Nanobody substitutions against the flagellar brake protein YcgR

The site on the c-di-GMP-binding flagellar brake protein YcgR from Marinobacter posed a problem of fit. Its strands and loops offered mostly aliphatic side chains and methionines, interspersed with a few polar groups. A nanobody had to cover this greasy surface without crowding it or burying polar atoms that lacked a partner.

Target sequence: MQVNAGIQITDSSGETFTGTCIDLSATGMQLLVDRPMEVGATLSTRMDSADAQVAALETECEVMRCQQQDDGYLLGVNITRLAQ

Starting nanobody: QVQLVETGGGLVQAGGSLRLSCAASGSSFTVIEMGWFRQAPGKEREFVATIFWFNNNTYYADSVKGRFTISRDNGKNMVYLQMHSLKPEDTAIYYCAADLIVAGEPPEPDPYWGQGTQVTVSS

Structure prediction before any mutation:
Amino acid sequence: MQVNAGIQITDSSGETFTGTCIDLSATGMQLLVDRPMEVGATLSTRMDSADAQVAALETECEVMRCQQQDDGYLLGVNITRLAQ
Amino acid sequence: QVQLVETGGGLVQAGGSLRLSCAASGSSFTVIEMGWFRQAPGKEREFVATIFWFNNNTYYADSVKGRFTISRDNGKNMVYLQMHSLKPEDTAIYYCAADLIVAGEPPEPDPYWGQGTQVTVSS
Repeated sequence: MQVNAGIQITDSSGETFTGTCIDLSATGMQLLVDRPMEVGATLSTRMDSADAQVAALETECEVMRCQQQDDGYLLGVNITRLAQ
Repeated sequence: QVQLVETGGGLVQAGGSLRLSCAASGSSFTVIEMGWFRQAPGKEREFVATIFWFNNNTYYADSVKGRFTISRDNGKNMVYLQMHSLKPEDTAIYYCAADLIVAGEPPEPDPYWGQGTQVTVSS
């Protein structure tokens, strides 16, 4: 499902940055980010909902692919678990 | 350990209305998307409508656009299908489906399904 929403990403070194979640399923995401990431790298993510009654989606992910695009890097990630 | 339960099916005359409900319950989980599919006798299960949890996007099959409305109760993990101007060809078992992640478990690629609720539209 295309969502085109802002998403906070934290890499394995603890650095936090913002990307765009292009699409989302229970098993994975496509993320547009401003930097390349290695296949196999782990990430933590947080995507807020505009609705206060819907909790933020917090996940642990693994990078499966990274492709350079005109406006950044398109990451394919698998969701490995909810971060809660 | 997540269960989807549909309610609200029944018999209605053509031109009538029904409202289906689906509740997701069980272990701690996060909904990504919930929706409705239907299956008429002798036919394959077909998509009806879906709603995304995080951006309020809704999508409808062409055959129901303008007649059916999907909505959700954000606080209760429930979705509703409001059906108007029902036709005999809407007769089917209506299934709730959810794409969700259970806390503490690996995500599943297949959606969770309810047992279905019968909708019968007489002419």

All structures and outcomes here came from a predictive model, not from measurement, and real binding may differ. Numbering runs sequentially along each chain rather than by an antibody scheme, and residues belong to the binder unless assigned to the target.

Candidate 1. CDR2 received threonine in place of Phe54, which had packed on target Met47, Ser49, Val54 and Leu57, and valine in place of Tyr59, which had grazed target Gln2. The pair likely made the binder looser than the starting design. Thr54 gained backbone hydrogen bonds with target Ser49 and Ala50, and Val59 reached target Met1. Putting a hydroxyl beside target Met47 and Leu57 may have offset these gains.

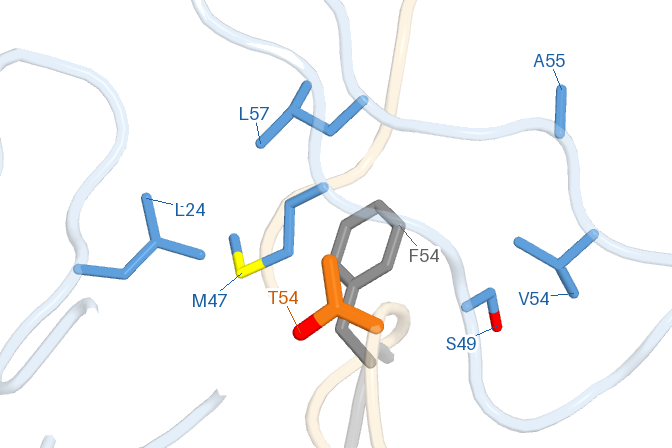
Threonine in place of Phe54 near target Met47, Ser49 and Leu57, with the old side chain gray, the new one orange and target residues blue. Dashes in these pictures mark polar contacts in a single prediction; the description keeps to bonds found in a majority of the models.

Candidate 2. Valine went in place of Phe54, on that same patch, and serine in place of Asn55, which had rested on target Val3. Swapped into the starting design, these substitutions greatly boosted predicted binding, and both were carried forward. Val54 packed on target Met47, Ser49 and Leu57, its backbone hydrogen bonding to Ser49, while Ser55 only brushed target Val3 and Ala5. Phe47 and Thr50 gained target Met1, and Phe52 gained target Leu24. The smaller pair may have let CDR2 settle closer, with valine supplying threonine's shape without its polarity.

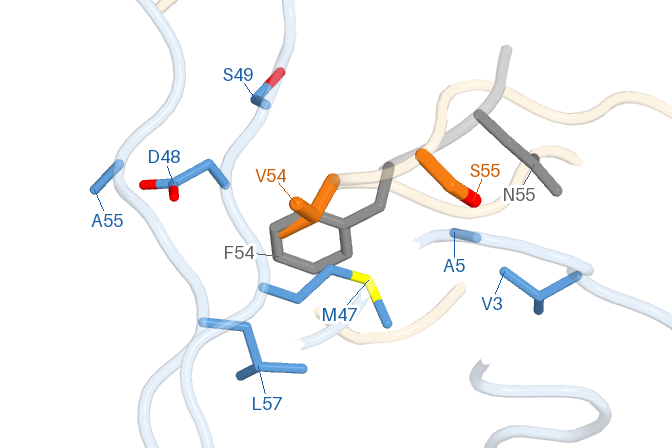
Valine in place of Phe54 and serine in place of Asn55, near target Val3, Ala5, Met47, Ser49 and Leu57.

Candidate 3. This had tyrosine in place of Thr30, a CDR1 residue lying on target Leu82, and phenylalanine in place of Val54, which had touched target Met47, Ser49 and Leu57. Following these substitutions, the binder was predicted to bind more weakly than the best design so far. Tyr30 spread over target Ala55, Ala56 and Leu57 and hydrogen bonded to the Ala55 backbone, while Phe54 reached target Val3 and Ala5. However, Ile32 lost target Leu57, and Phe47 and Thr50 lost target Met1, suggesting that the rings displaced existing packing.

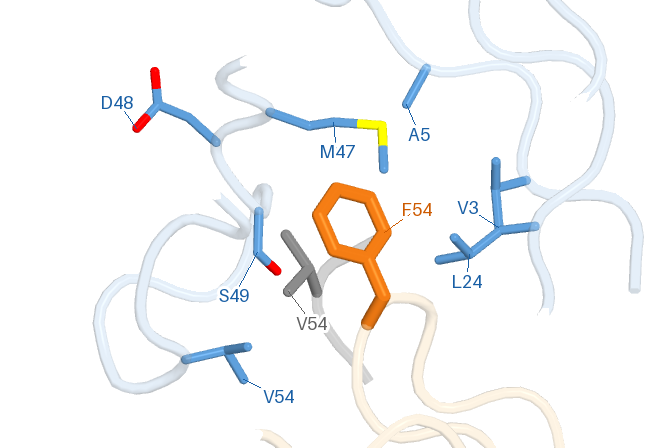
Phenylalanine in place of Val54, near target Val3, Ala5, Met47 and Ser49.

Candidate 4. Tyrosine in place of Thr30, beside target Leu82, was paired with valine in place of Asp99, a CDR3 residue hydrogen bonded to the backbone of target Ala26. This likely made the binder far looser than the best design so far. Tyr30 repeated its earlier contacts, but Val99 scarcely reached target Ala26, and Ile32 lost target Leu24 and Leu57. A valine side chain cannot hydrogen bond, so a polar anchor had probably been removed.

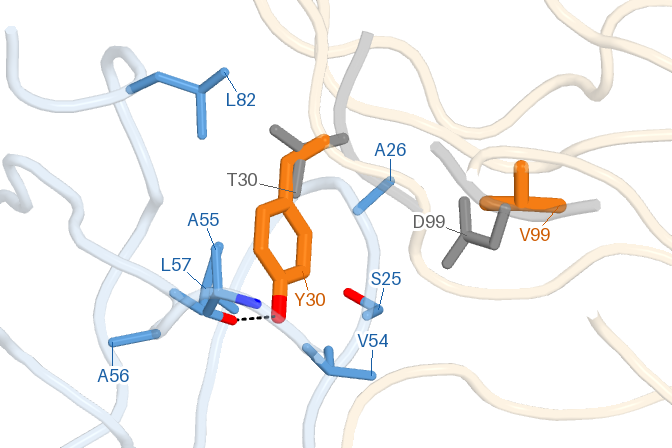
Tyrosine in place of Thr30 and valine in place of Asp99, near target Ala26, Ala55, Leu57 and Leu82.

Candidate 5. Phenylalanine in place of Val54, on the patch around target Met47, was combined with valine in place of Asp99, the partner of target Ala26. Introduced into the best design so far, the pair severely impaired modelled binding. Phe54 packed broadly and Val99 touched target Ala26, but the hydrogen bonds at both positions disappeared. Both candidates with Val99 fared worse than candidate 3, which combined their other substitutions, so losing the aspartate was probably the costliest change.

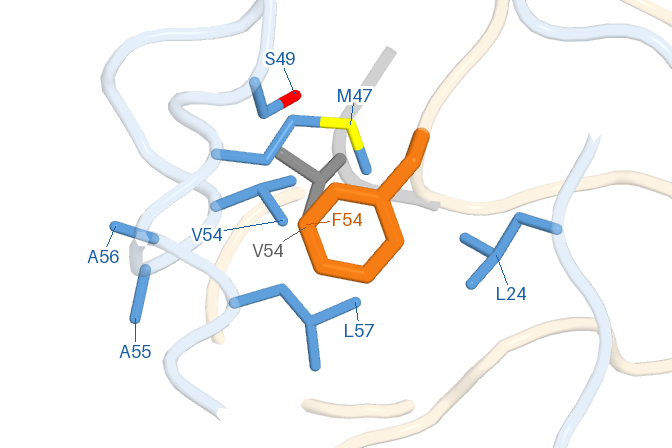
Phenylalanine in place of Val54, near target Leu24, Met47, Ser49 and Leu57.

Candidate 6. Valine went in place of Ile32, which in CDR1 had covered target Leu24, Ser25, Ala26 and Leu57. Proline went in place of Tyr59, which had packed on target Met1 and hydrogen bonded to the target's Gln2 backbone. Afterward, the binder was expected to bind far more weakly than the best design so far. The model could not place it reliably, so new contacts were unknown. Shortened hydrophobic packing or a proline-distorted CDR2 could each have contributed.

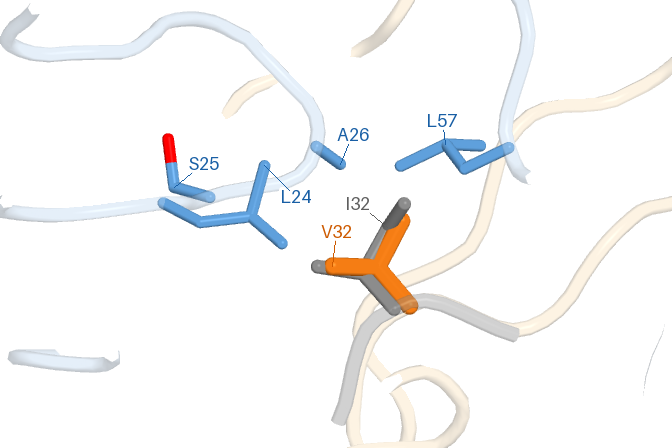
Valine in place of Ile32, with target Leu24, Ser25, Ala26 and Leu57.

Candidate 7. This carried proline in place of Ser55, which had skimmed target Val3 and Ala5, and glutamate in place of Pro107, which in CDR3 had lain on target Thr27, Ile79 and Thr80. The substitutions likely left the binder looser than the best design so far. Pro55 packed on target Val3 and Ala5 and formed a backbone hydrogen bond with target Ala50, but Val54 lost its bond to target Ser49. Glu107 kept only target Thr27, plausibly because a flexible, charged chain replaced a compact nonpolar ring poorly.

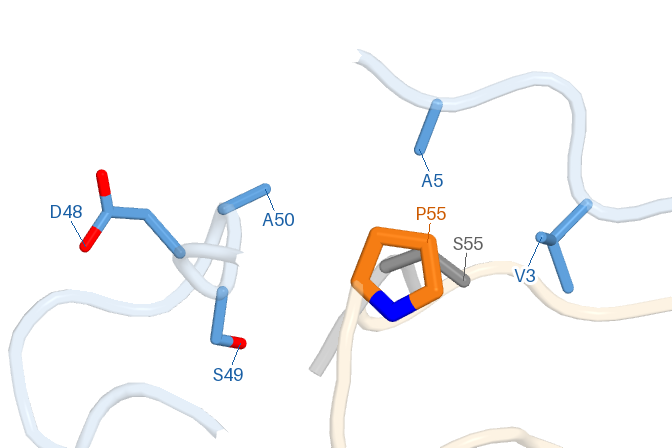
Proline in place of Ser55, near target Val3, Ala5, Ser49 and Ala50.

Candidate 8. Methionine went in place of both Thr30, on target Leu82, and Phe52, which in CDR2 had packed on target Met1, Val3 and Leu24. Swapped into the best design so far, they left predicted binding essentially unaltered and were not kept. Met52 retained the ring's partners, and Met30 added target Ala55 and Leu57. Flexible, nonpolar methionine apparently could stand in for phenylalanine, although opposing effects might have cancelled.

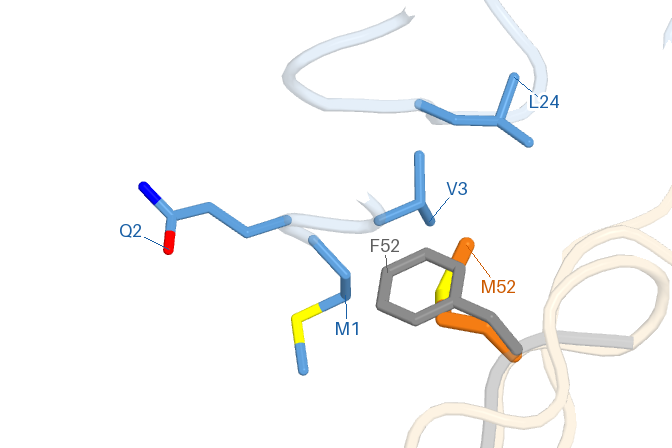
Methionine in place of Phe52, near target Met1, Val3 and Leu24.

Candidate 9. Serine went in place of Thr30, on target Leu82, and isoleucine in place of Asn57, a CDR2 residue that had packed on target Val3 and hydrogen bonded to its backbone. Following this change, the binder was predicted to bind more strongly, and it became the best design so far, with both substitutions carried forward. Ser30 kept target Leu82, and Ile101 regained target Ile79, while Ile57 merely grazed target Gln2 and Val3. The contacts did not explain the gain, since a hydrogen bond was lost and the Ile101 contact had also appeared in weaker candidates.

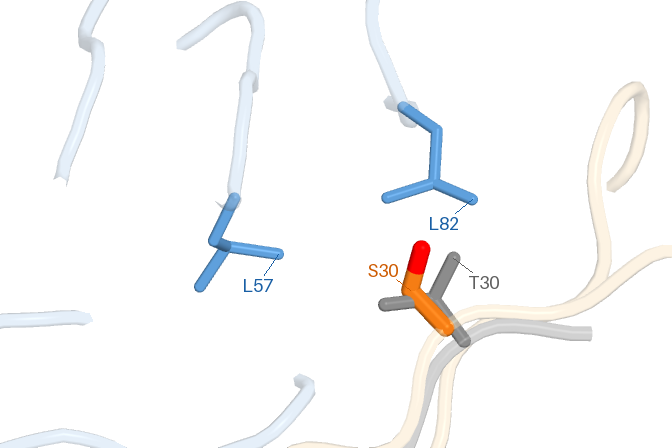
Serine in place of Thr30, near target Leu57 and Leu82.

Candidate 10. This had aspartate in place of Phe52, which had rested on target Met1 and Val3, and histidine in place of Val102, a CDR3 residue at the fringe of target Leu82. The pair likely made the binder much looser than the best design so far. No dependable bound arrangement emerged. A carboxylate against nonpolar side chains would shed water without compensation, a plausible cause, though histidine's share was unresolved.

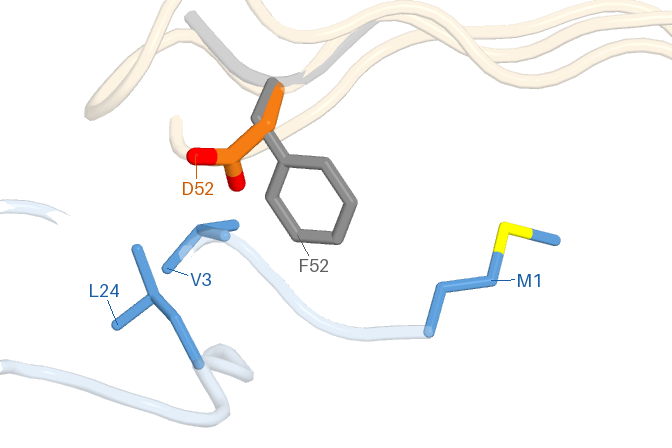
Aspartate in place of Phe52, laid onto the earlier design's pose near target Met1, Val3 and Leu24.

Candidate 11. Valine in place of Ile32, which had spanned target Leu24, Ser25, Ala26 and Leu57, came with aspartate in place of Ser55, lightly touching target Val3 and Ala5. In the best design so far, these substitutions sharply impaired computed binding. Val32 no longer reached target Leu57, and Asp55 lay against target Val3. Both the shortened side chain and the charge on a greasy surface could have been costly.

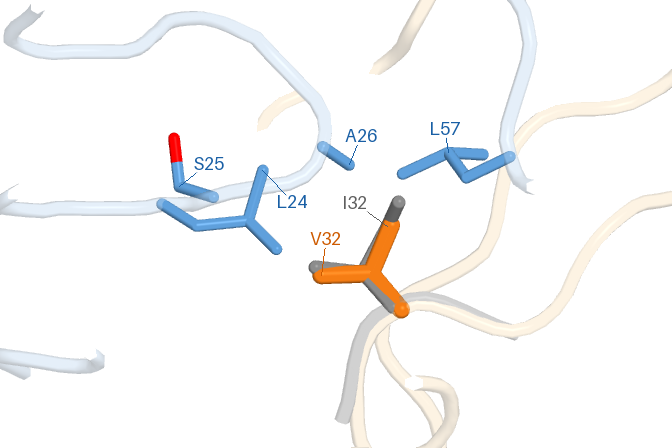
Valine in place of Ile32, near target Leu24, Ser25, Ala26 and Leu57.

Candidate 12. CDR3 received aspartate in place of Glu108, which had brushed target Ala26 and Thr27, and leucine in place of Pro109, which had packed on target Thr27. With these, the binder was expected to bind more weakly than the best design so far. Both positions kept their partners, while framework Asn74 lost target Val54. The local contacts offered little explanation, though removing proline may have loosened the loop.

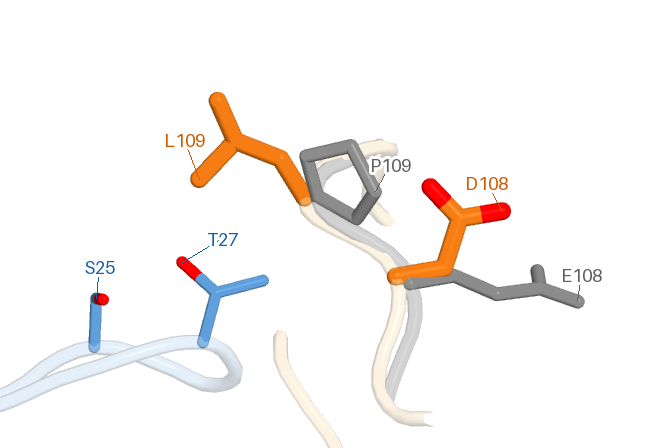
Leucine in place of Pro109 and aspartate in place of Glu108, near target Ser25 and Thr27.

Candidate 13. Alanine went in place of Thr50, which in CDR2 had packed on target Met1, and aspartate in place of Ala103, which in CDR3 had just reached target Leu82. Together they likely made the binder far looser than the best design so far. Ala50 retained only a glancing contact with target Met1, and Asp103 stayed marginally against target Leu82. Thinner packing and a charge near leucine were possible causes, but the small contact changes hardly accounted for so large a decline.

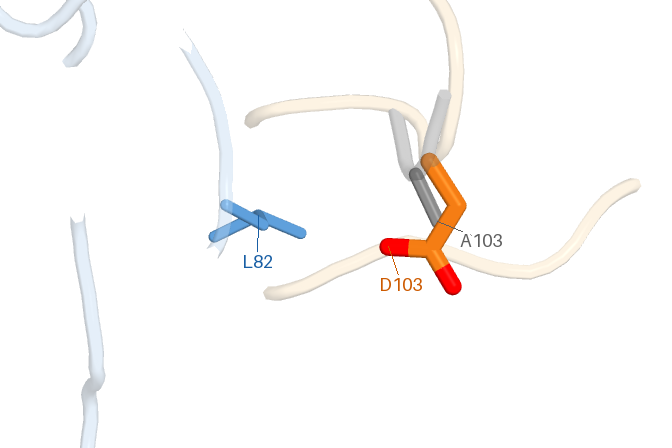
Aspartate in place of Ala103, near target Leu82.

Candidate 14. This carried tyrosine in place of Phe52, on target Met1 and Val3, and alanine in place of Val102, at the edge of target Leu82. Swapped into the best design so far, the pair reduced predicted binding. Tyr52 kept its packing, added target Leu24 and hydrogen bonded to the target's Met1 backbone, while Ala102 made no lasting contact. The new bond may not have repaid burial of the hydroxyl, or the valine may have mattered more than its light contact suggested.

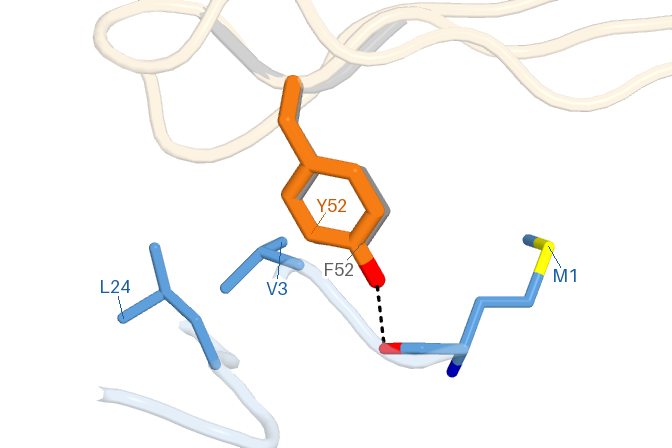
Tyrosine in place of Phe52, near target Met1, Val3 and Leu24.

Candidate 15. Leucine went in place of Phe52, on target Met1 and Val3, and tryptophan in place of Val54, on target Met47, Asp48, Ser49 and Leu57. Following these substitutions, the binder was modelled as binding far more weakly than the best design so far. Trp54 extended to target Val54, Ala55 and Ala56, but Leu52 lost target Val3, Phe47 lost target Met1, and Tyr59 lost its hydrogen bond to target Gln2. The bulky indole may have shifted CDR2, and leucine may have lacked the reach of phenylalanine or methionine.

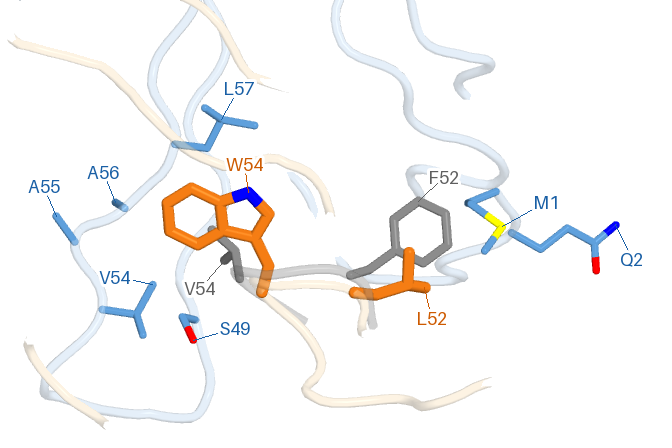
Tryptophan in place of Val54 and leucine in place of Phe52, near target Met1, Ser49, Val54 and Leu57.

Candidate 16. Leucine went in place of Ile32, which had covered target Leu24, Ser25, Ala26 and Leu57, and asparagine in place of Tyr59, which had packed on target Met1 and Gln2 and bonded to the latter's backbone. This likely made the binder much looser than the best design so far. Its position on the target was too uncertain to assign contacts. Leucine's different branching may have fitted poorly, and asparagine lacked tyrosine's reach and ring surface.

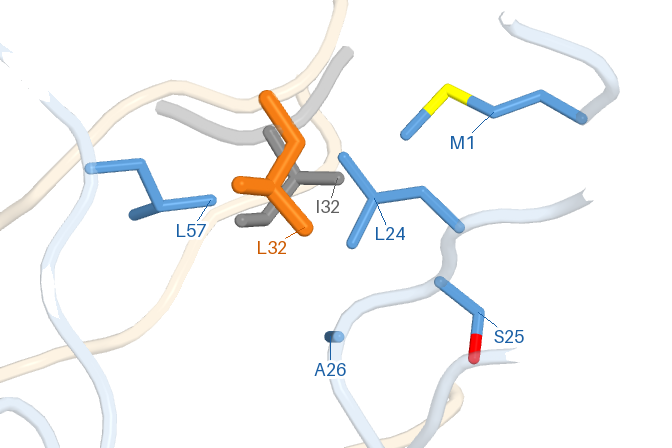
Leucine in place of Ile32, with target Leu24, Ser25, Ala26 and Leu57.

The best design overall was candidate 9, carrying Ser30, Val54, Ser55 and Ile57. Its interface was modelled with confidence, and its predicted binding was far stronger than that of the start.

Final nanobody: QVQLVETGGGLVQAGGSLRLSCAASGSSFSVIEMGWFRQAPGKEREFVATIFWVSNITYYADSVKGRFTISRDNGKNMVYLQMHSLKPEDTAIYYCAADLIVAGEPPEPDPYWGQGTQVTVSS

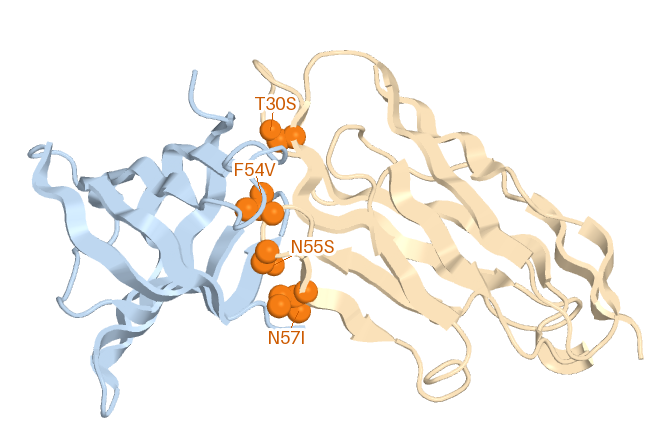
The whole final complex, with the target pale blue, the binder pale orange and side chains differing from the start as orange spheres.

Because substitutions always came in pairs, the preferences at single positions remained inferences. The predictions favored closely fitted nonpolar side chains: isoleucine at 32 against target Leu24 and Leu57, compact valine at 54 against target Met47 and Leu57, and phenylalanine, or perhaps methionine, at 52 against target Met1 and Val3. Phe47, Thr50 and Tyr59 also covered target Met1, while Ile101, Pro107 and Pro109 covered the surface formed by target Thr27, Ile79 and Leu82. Small serines suited positions 30 and 55.

The favored polar contacts were to the target's backbone, from Asp99 to Ala26, Tyr59 to Gln2 and the binder's Val54 backbone to Ser49. Framework Arg72 and Asn74, never varied, paired with target Asp51 through a salt bridge and a hydrogen bond, respectively. The predictions argued against aromatic bulk at 30 or 54, new charges beside hydrophobic target residues, reshaping Ile32, and giving up Asp99, Tyr59 or the CDR3 prolines. They did not reward extra contacts that came at the expense of the existing fit.